# Designing a minibinder for a cold shock-like protein

The target is a cold shock-like protein from 16SrX, or possibly one domain of it. Its site is an exposed face of β-strands, rich in aromatic side chains and bordered by charged loops.

Target sequence: MSEKETKHCTEKIKGVCRWFNKDKGFGFLQKLDSDSQDIFFHQTDIKCEGFRSLDEGEEVEFTLVQGEKGPQAIEIVRFTKQSIK

Starting binder, 94 residues: GPEEEEEEERIAEAILARLREKFTDWDPDFARINGRFIHFITSDDGGIFWMSLRASNFKPLQAGGYLVDDSLYERLRGEFIEIVKEVAEELRLQ

This is the structural model for those sequences.
Amino acid sequence: MSEKETKHCTEKIKGVCRWFNKDKGFGFLQKLDSDSQDIFFHQTDIKCEGFRSLDEGEEVEFTLVQGEKGPQAIEIVRFTKQSIK
Amino acid sequence: GPEEEEEEERIAEAILARLREKFTDWDPDFARINGRFIHFITSDDGGIFWMSLRASNFKPLQAGGYLVDDSLYERLRGEFIEIVKEVAEELRLQ
Repeated sequence: MSEKETKHCTEKIKGVCRWFNKDKGFGFLQKLDSDSQDIFFHQTDIKCEGFRSLDEGEEVEFTLVQGEKGPQAIEIVRFTKQSIK
Repeated sequence: GPEEEEEEERIAEAILARLREKFTDWDPDFARINGRFIHFITSDDGGIFWMSLRASNFKPLQAGGYLVDDSLYERLRGEFIEIVKEVAEELRLQ
């Protein structure tokens, strides 16, 4: 915060896609550790090769941005589980 | 339970019908994501507005906008709240 010119939340957060409208290109994510608030995202903020889409239940990492018109997820990257402890 | 969820969806469908009457150029819809919340969403030419409600009592909790200017956002927010209140009042008179 002290070095940033804009007030962005830069935390990377693990989440899951709960709903996505393929025709309109937007949906909602939910934090893995909470179900208190769903977070809007637009398909253009999905970082992937090819068609920008998520399926229900797909796990992601994302950056949460708090804006005047609600919270939004950006820089969304699919997260593939690699290990189980 | 199942009876509560069925009634909640009936109320959500009534709200959606009223939204469709009001916003003929928009494409409103709703989604229940985790059983506790219902999101009403509408879109037009890239602009998106949404409002989250607590499913059990349809209380507005949060709204958001994407590619909608400030005045349009505030108007949509006010109109959505008014419609939710109208439908809730109508159904409580049953």

Every structure and binding effect here is computed, not measured. Each candidate mutates the current lead, the best design so far, which stays in place unless beaten. Mutations and "positions" refer to the binder, while names such as W19 are target residues unless marked otherwise.

## The aromatic face and its rim

Do I to Q at position 33, S to E at 43 and V to Y at 68 strengthen binding?

Result: No, predicted binding weakens sharply. The binder's I33 rests against R18, W19 and F28 in the lead, but this candidate has no reliable pose. Polar glutamine may suit that surface poorly, though any of the mutations could be responsible.

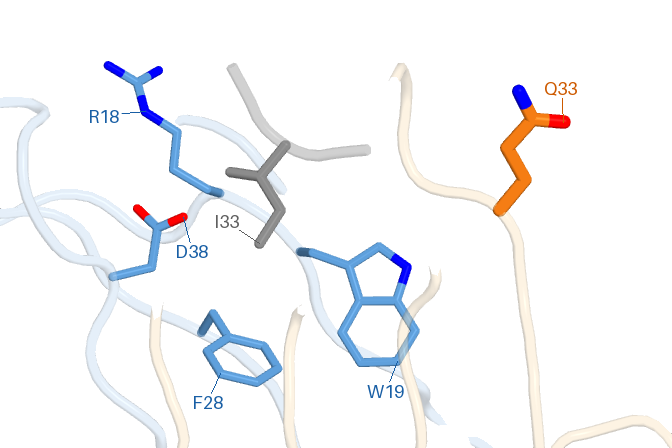
I to Q at position 33, overlaid on the earlier pose near R18, W19 and F28, with the old side chain gray, the new orange and target residues blue. The close-ups each come from a single predicted structure, whose polar contacts are dashed; the discussion ignores those that don't recur across predictions.

Is binding enhanced by I to E at position 48 with D to G at 70?

Result: No, it is predicted to be greatly diminished, again without a trustworthy pose. A charge replaces the hydrocarbon covering F26 and F40, and position 70 gives up the acid that pairs with K69. Both are plausibly costly.

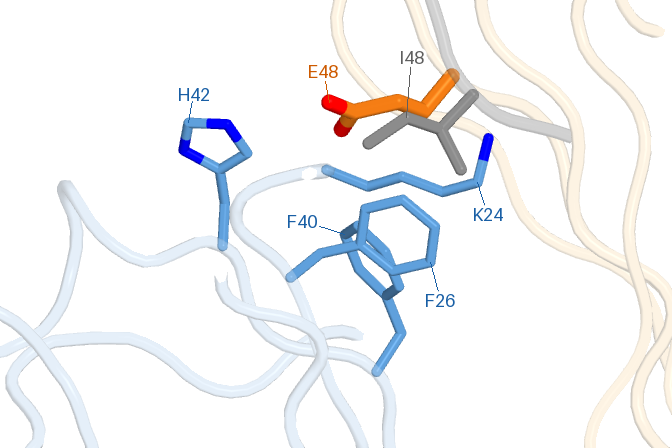
I to E at position 48, near F26 and F40.

With A to Q at position 63 and D to K at 69, does the binder hold more or less avidly?

Result: About equally, by prediction. Both positions only graze the target's K69 loop before and after, which may explain the tolerance.

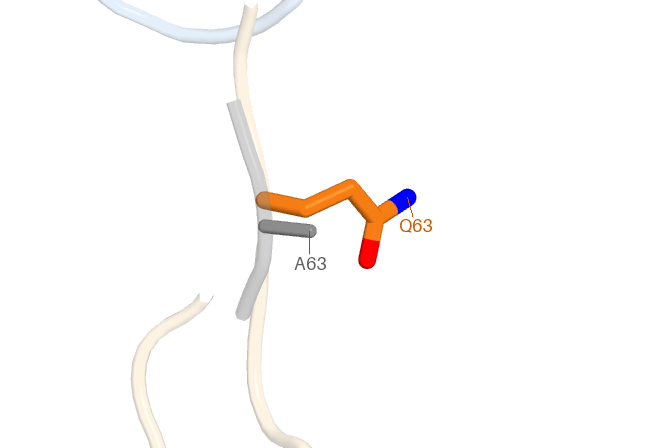
A to Q at position 63, with no target residue close enough to draw.

What is the expected outcome of D to E at position 29 with N to D at 34?

Result: Probably improved binding, and this becomes the current lead. Neither old residue makes a firm contact. The longer glutamate reaches N21 for a hydrogen bond, and the new aspartate forms a salt bridge with R18. Either could supply the gain.

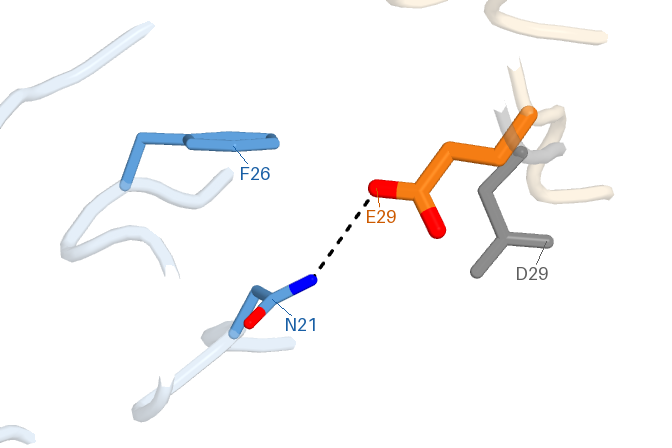
D to E at position 29, near N21 and F26.

## Contacts around Q37, H42 and K69

Do F to A at position 37 and Y to N at 66 leave the target more firmly bound?

Result: No, less firmly in the model. Alanine loses the contact with S36 and Q37. The tyrosine lies against F40 and H42 and hydrogen bonds to H42 and T44, whereas the shorter asparagine only brushes H42.

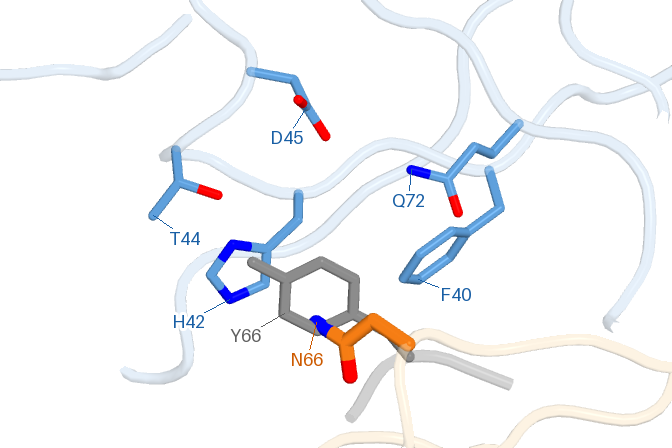
Y to N at position 66, near F40, H42 and T44.

Does Q to I at position 62 with Y to F at 73 bring stronger binding?

Result: No, predicted binding roughly matches the lead. Isoleucine keeps the P71 contact and adds Q37. Phenylalanine still leans on K69, suggesting that the hydroxyl at 73 is dispensable.

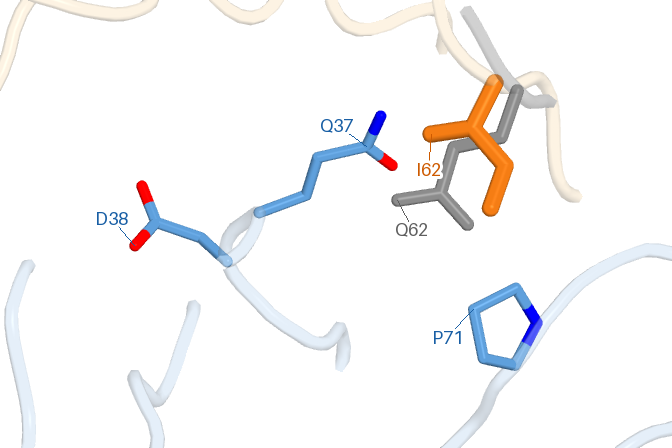
Q to I at position 62, near Q37 and P71.

Is binding enhanced by H to N at position 39 with I to V at 48?

Result: No, it is computed to be essentially unaltered. Asparagine trades packing against F28 and D38 for a hydrogen bond to D38. Valine, smaller but still hydrophobic, continues to cover F26 and F40.

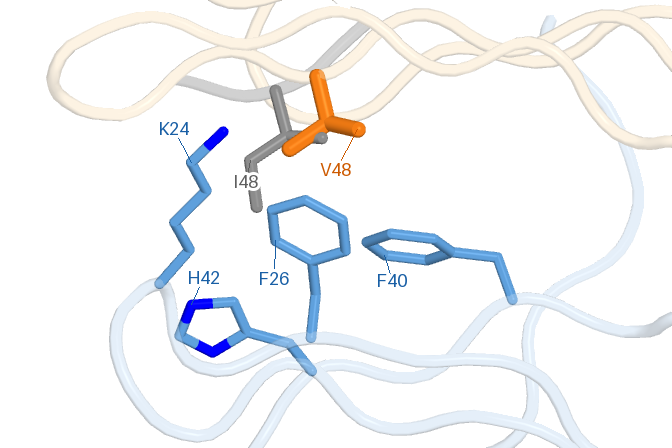
I to V at position 48, near F26 and F40.

Do F to T at position 37, D to E at 70 and Y to K at 73 make binding more or less avid?

Result: Far less avid, by prediction. Threonine loses S36 and Q37, and glutamate sits near the like-charged E68 instead of pairing with K69. The new lysine still touches K69, but may repel it. Backbone hydrogen bonds from positions 65 and 68 to K69 also disappear.

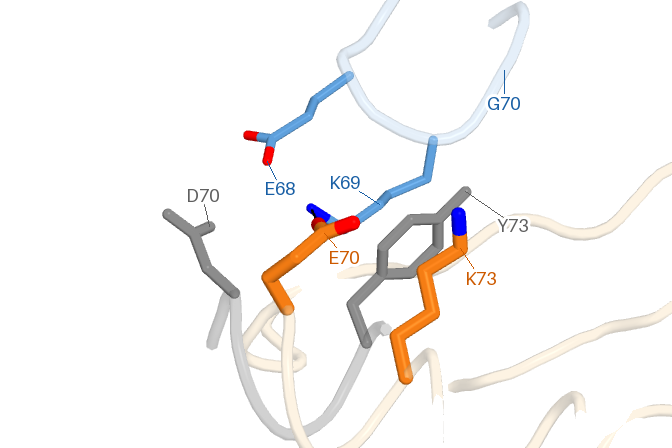
D to E at position 70 and Y to K at 73, near E68 and K69.

## The strands facing F26 and W19

What is expected from T to L at position 42 with I to V at 48?

Result: Probably improved binding, making this the current lead. Valine retains F26 and F40, while position 42 has no lasting contact before or after. The binder's S43 now meets F26 and its I33 meets D38, so the benefit may be indirect.

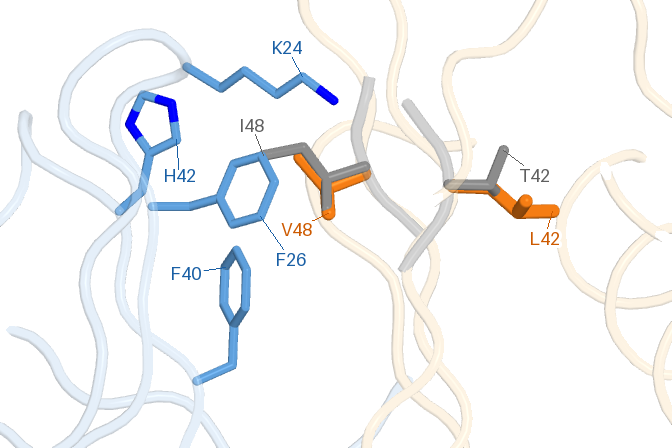
T to L at position 42 and I to V at 48, near K24, F26 and F40.

Is the target held more firmly after A to T at position 31 and I to V at 38?

Result: No, about as firmly in the model. Threonine keeps alanine's contact with W19 and adds a hydrogen bond, with no evident gain. Position 38 stays clear of the target.

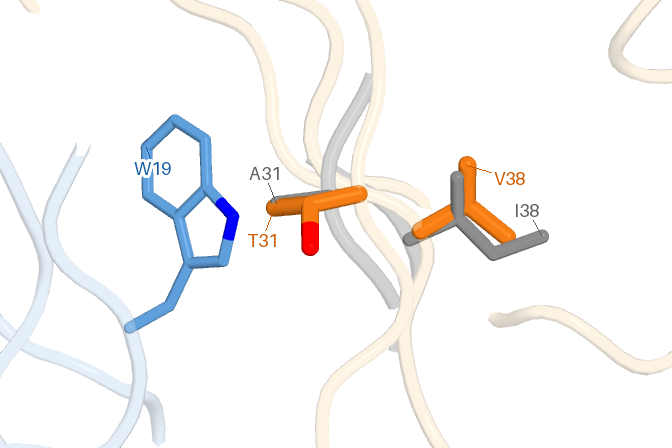
A to T at position 31 and I to V at 38, with W19.

## The binder's fourth strand

Does G to A at position 64 with Y to F at 66 strengthen binding?

Result: No, predicted binding weakens greatly. Alanine, like glycine, hardly reaches K69 and G70. Phenylalanine keeps F40 and H42 and adds Q72, but lacks the hydroxyl for bonding to H42 and T44. Asparagine loses those bonds too, in a candidate that suffers less, so the contacts leave the size of this drop unexplained.

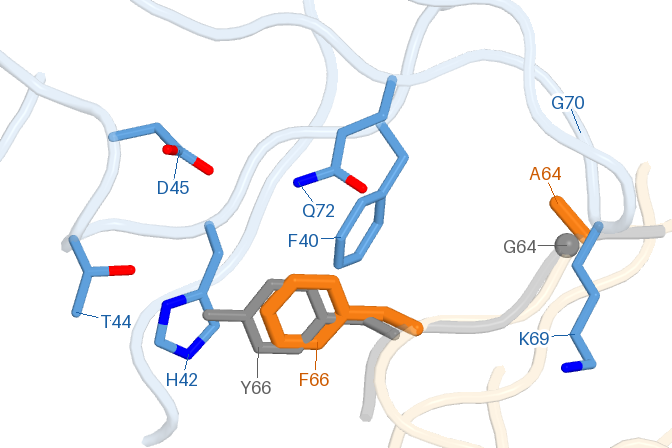
G to A at position 64 and Y to F at 66, near F40, H42, T44 and K69.

Is binding enhanced by H to N at position 39 with G to E at 64?

Result: No, the prediction is essentially unaltered. Asparagine keeps the D38 hydrogen bond but leaves F28, while glutamate settles against K69 and G70. That gain may offset losses elsewhere, including the bond from the binder's Y66 to H42.

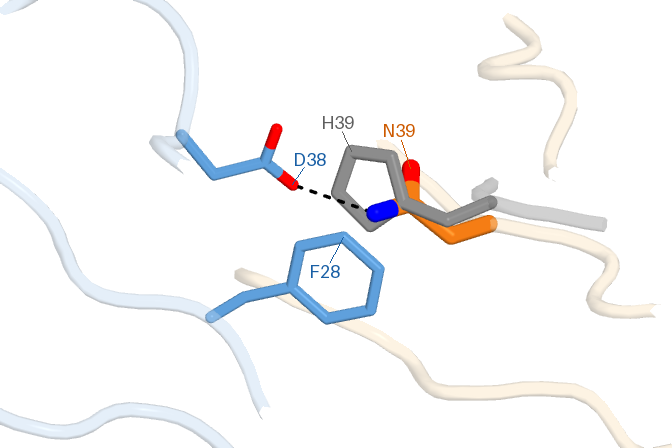
H to N at position 39, near F28 and D38.

With Y to N at position 66 and D to E at 70, is the target bound more or less avidly?

Result: Less avidly, as modelled. Asparagine only skims F40, H42 and Q72, losing tyrosine's packing and hydrogen bonds. Glutamate keeps the K69 salt bridge but approaches the negative E68.

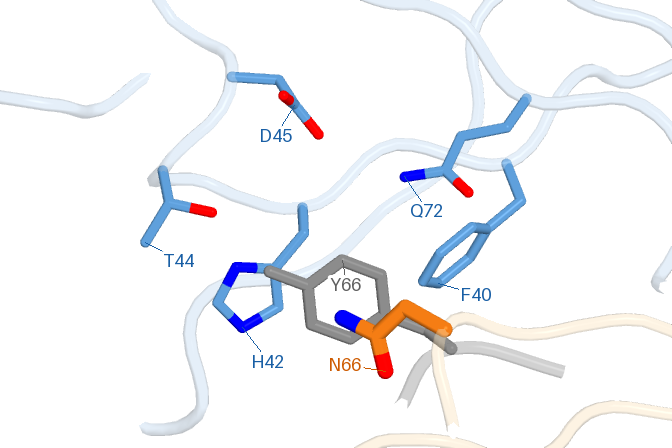
Y to N at position 66, near F40, H42 and Q72.

What is expected from W to P at position 50, G to W at 65 and Y to H at 66?

Result: Probably much diminished binding. Proline, a poor fit for strands, keeps F28 but loses F40. The new tryptophan contacts F40 and K69 through P71, but glycine's backbone bonds to K69 and Q72 are gone. Histidine abandons F40, H42 and T44.

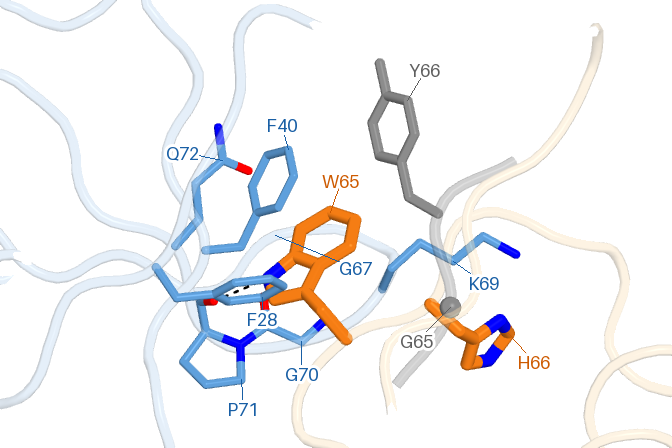
G to W at position 65 and Y to H at 66, with the old binder overlaid on the new pose near F40, K69 and P71.

## The aromatic patch and its neighbors

Do I to F at position 41 and V to T at 48 give a firmer hold?

Result: No, a far looser one is predicted. Phenylalanine touches W19, F26 and F28 just as isoleucine does, but its bulk may displace neighbors, since positions 29, 33 and 43 lose contacts. Threonine, valine's polar lookalike, keeps F26 but loses F40.

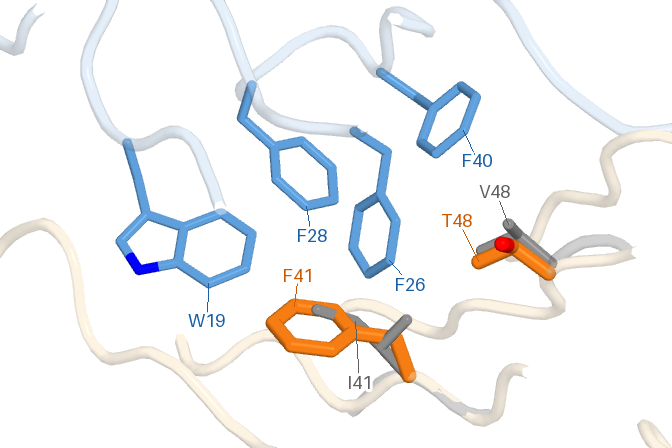
I to F at position 41 and V to T at 48, near W19, F26, F28 and F40.

Do A to D at position 31, R to E at 36 and V to A at 48 bring stronger binding?

Result: No, computed binding weakens sharply. Aspartate hydrogen bonds to W19 but puts a charge against its ring. Glutamate loses arginine's hold on D35, and alanine seems too short to cover F26 and F40.

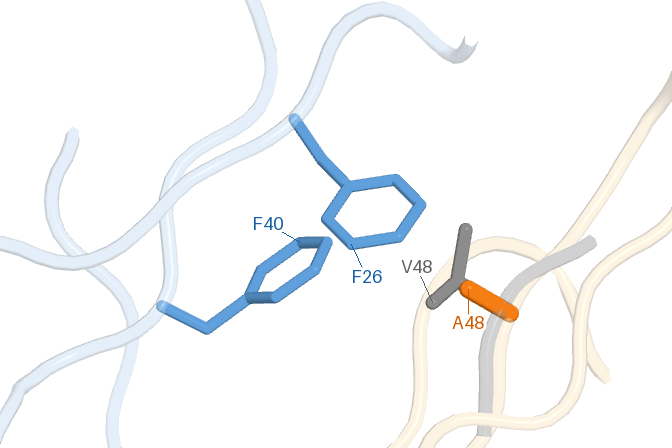
V to A at position 48, near F26 and F40.

Is binding enhanced by R to Q at position 36, F to I at 37 and I to R at 41?

Result: No, it is greatly diminished in the prediction. Glutamine loses D35, and position 37 makes little contact either way. Arginine at 41 still touches W19, F26 and F28 and gains a salt bridge with D38, which may not repay burying a charge among those rings.

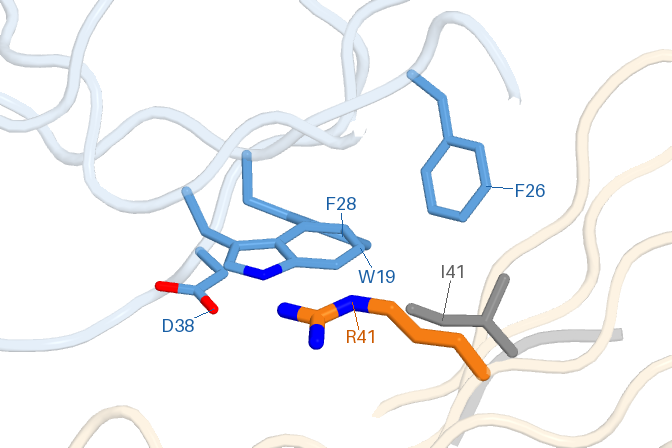
I to R at position 41, near W19, F26, F28 and D38.

Does Y to V at position 66 with D to E at 70 bind more or less avidly?

Result: Less avidly, by computation. Valine packs against F40 and H42 but offers no side-chain hydrogen bonds. Glutamate loses the K69 salt bridge and again lies near E68.

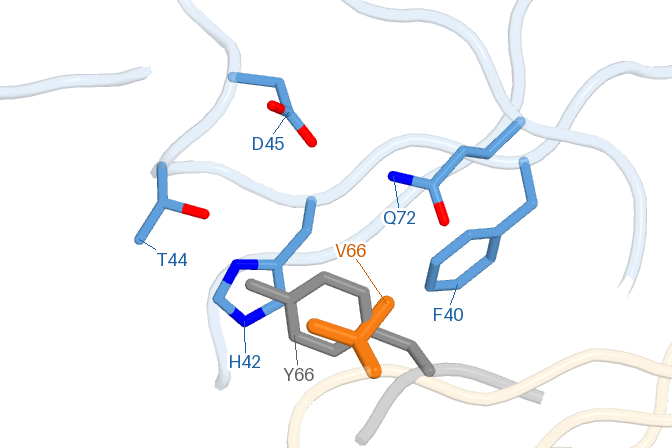
Y to V at position 66, near F40, H42 and T44.

What is expected from D to E at position 27, F to H at 40 and A to V at 63?

Result: Probably improved binding, and this takes the lead. The pose shifts, and position 40, previously without steady contact, now presses its histidine against W19, K24 and F26. Glutamate keeps only the backbone bond to K24, losing the salt bridge, and position 63 remains peripheral. Elsewhere, the binder's R36 pairs with D38 and its I38 reaches F28, while its E29 loses W19 and N21. No single mutation can take the credit.

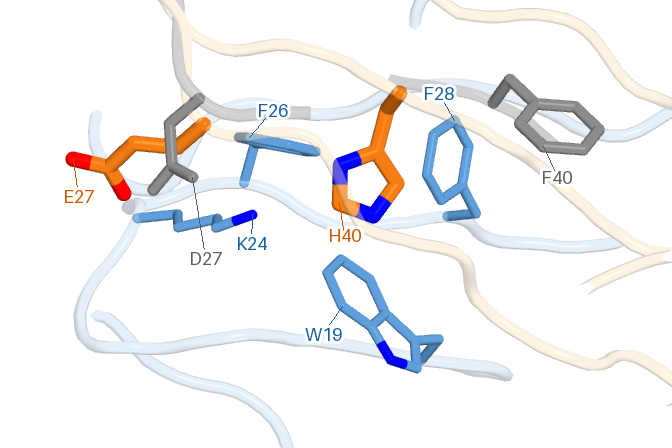
F to H at position 40 and D to E at 27, near W19, K24 and F26.

## What the predictions favor

That last candidate is the best overall. It carries the mutations from all three improving candidates, has a confidently modelled interface and is predicted to bind far better than the start.

Final binder: GPEEEEEEERIAEAILARLREKFTDWEPEFARIDGRFIHHILSDDGGVFWMSLRASNFKPLQVGGYLVDDSLYERLRGEFIEIVKEVAEELRLQ

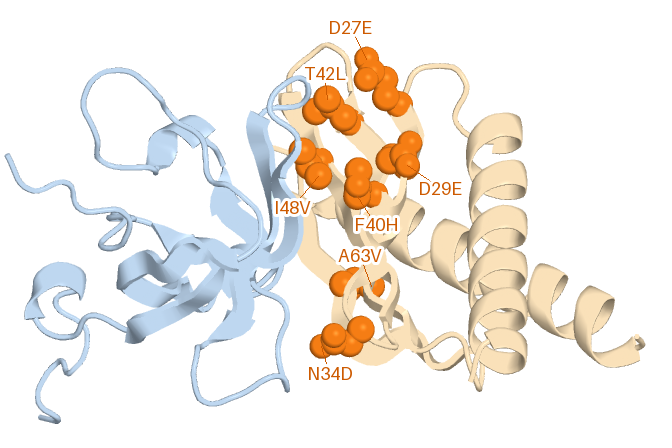
The final complex, with the target pale blue, the binder pale orange and side chains that differ from the start as orange spheres.

Since mutations come in groups, lessons about single positions are inferences. The predictions favor uncharged side chains over the target's W19, F26, F28 and F40, supplied in the final pose by the binder's A31, I38, H40, L42, V48 and W50. Position 48 suits valine or isoleucine, while every candidate making it charged, polar or tiny fares much worse. So do those replacing isoleucine at 33 or 41.

At the rim, the predictions favor tyrosine at 66 against F40 and H42, arginine at 36 beside D35 and D38, and aspartate at 70 paired with K69. Glycine at 65 and valine at 68 preserve backbone bonds to K69, and an aromatic ring suits 73. Avoid charges on the aromatic patch, proline at 50, bulk at 65 and a longer acid at 70 that strays toward E68.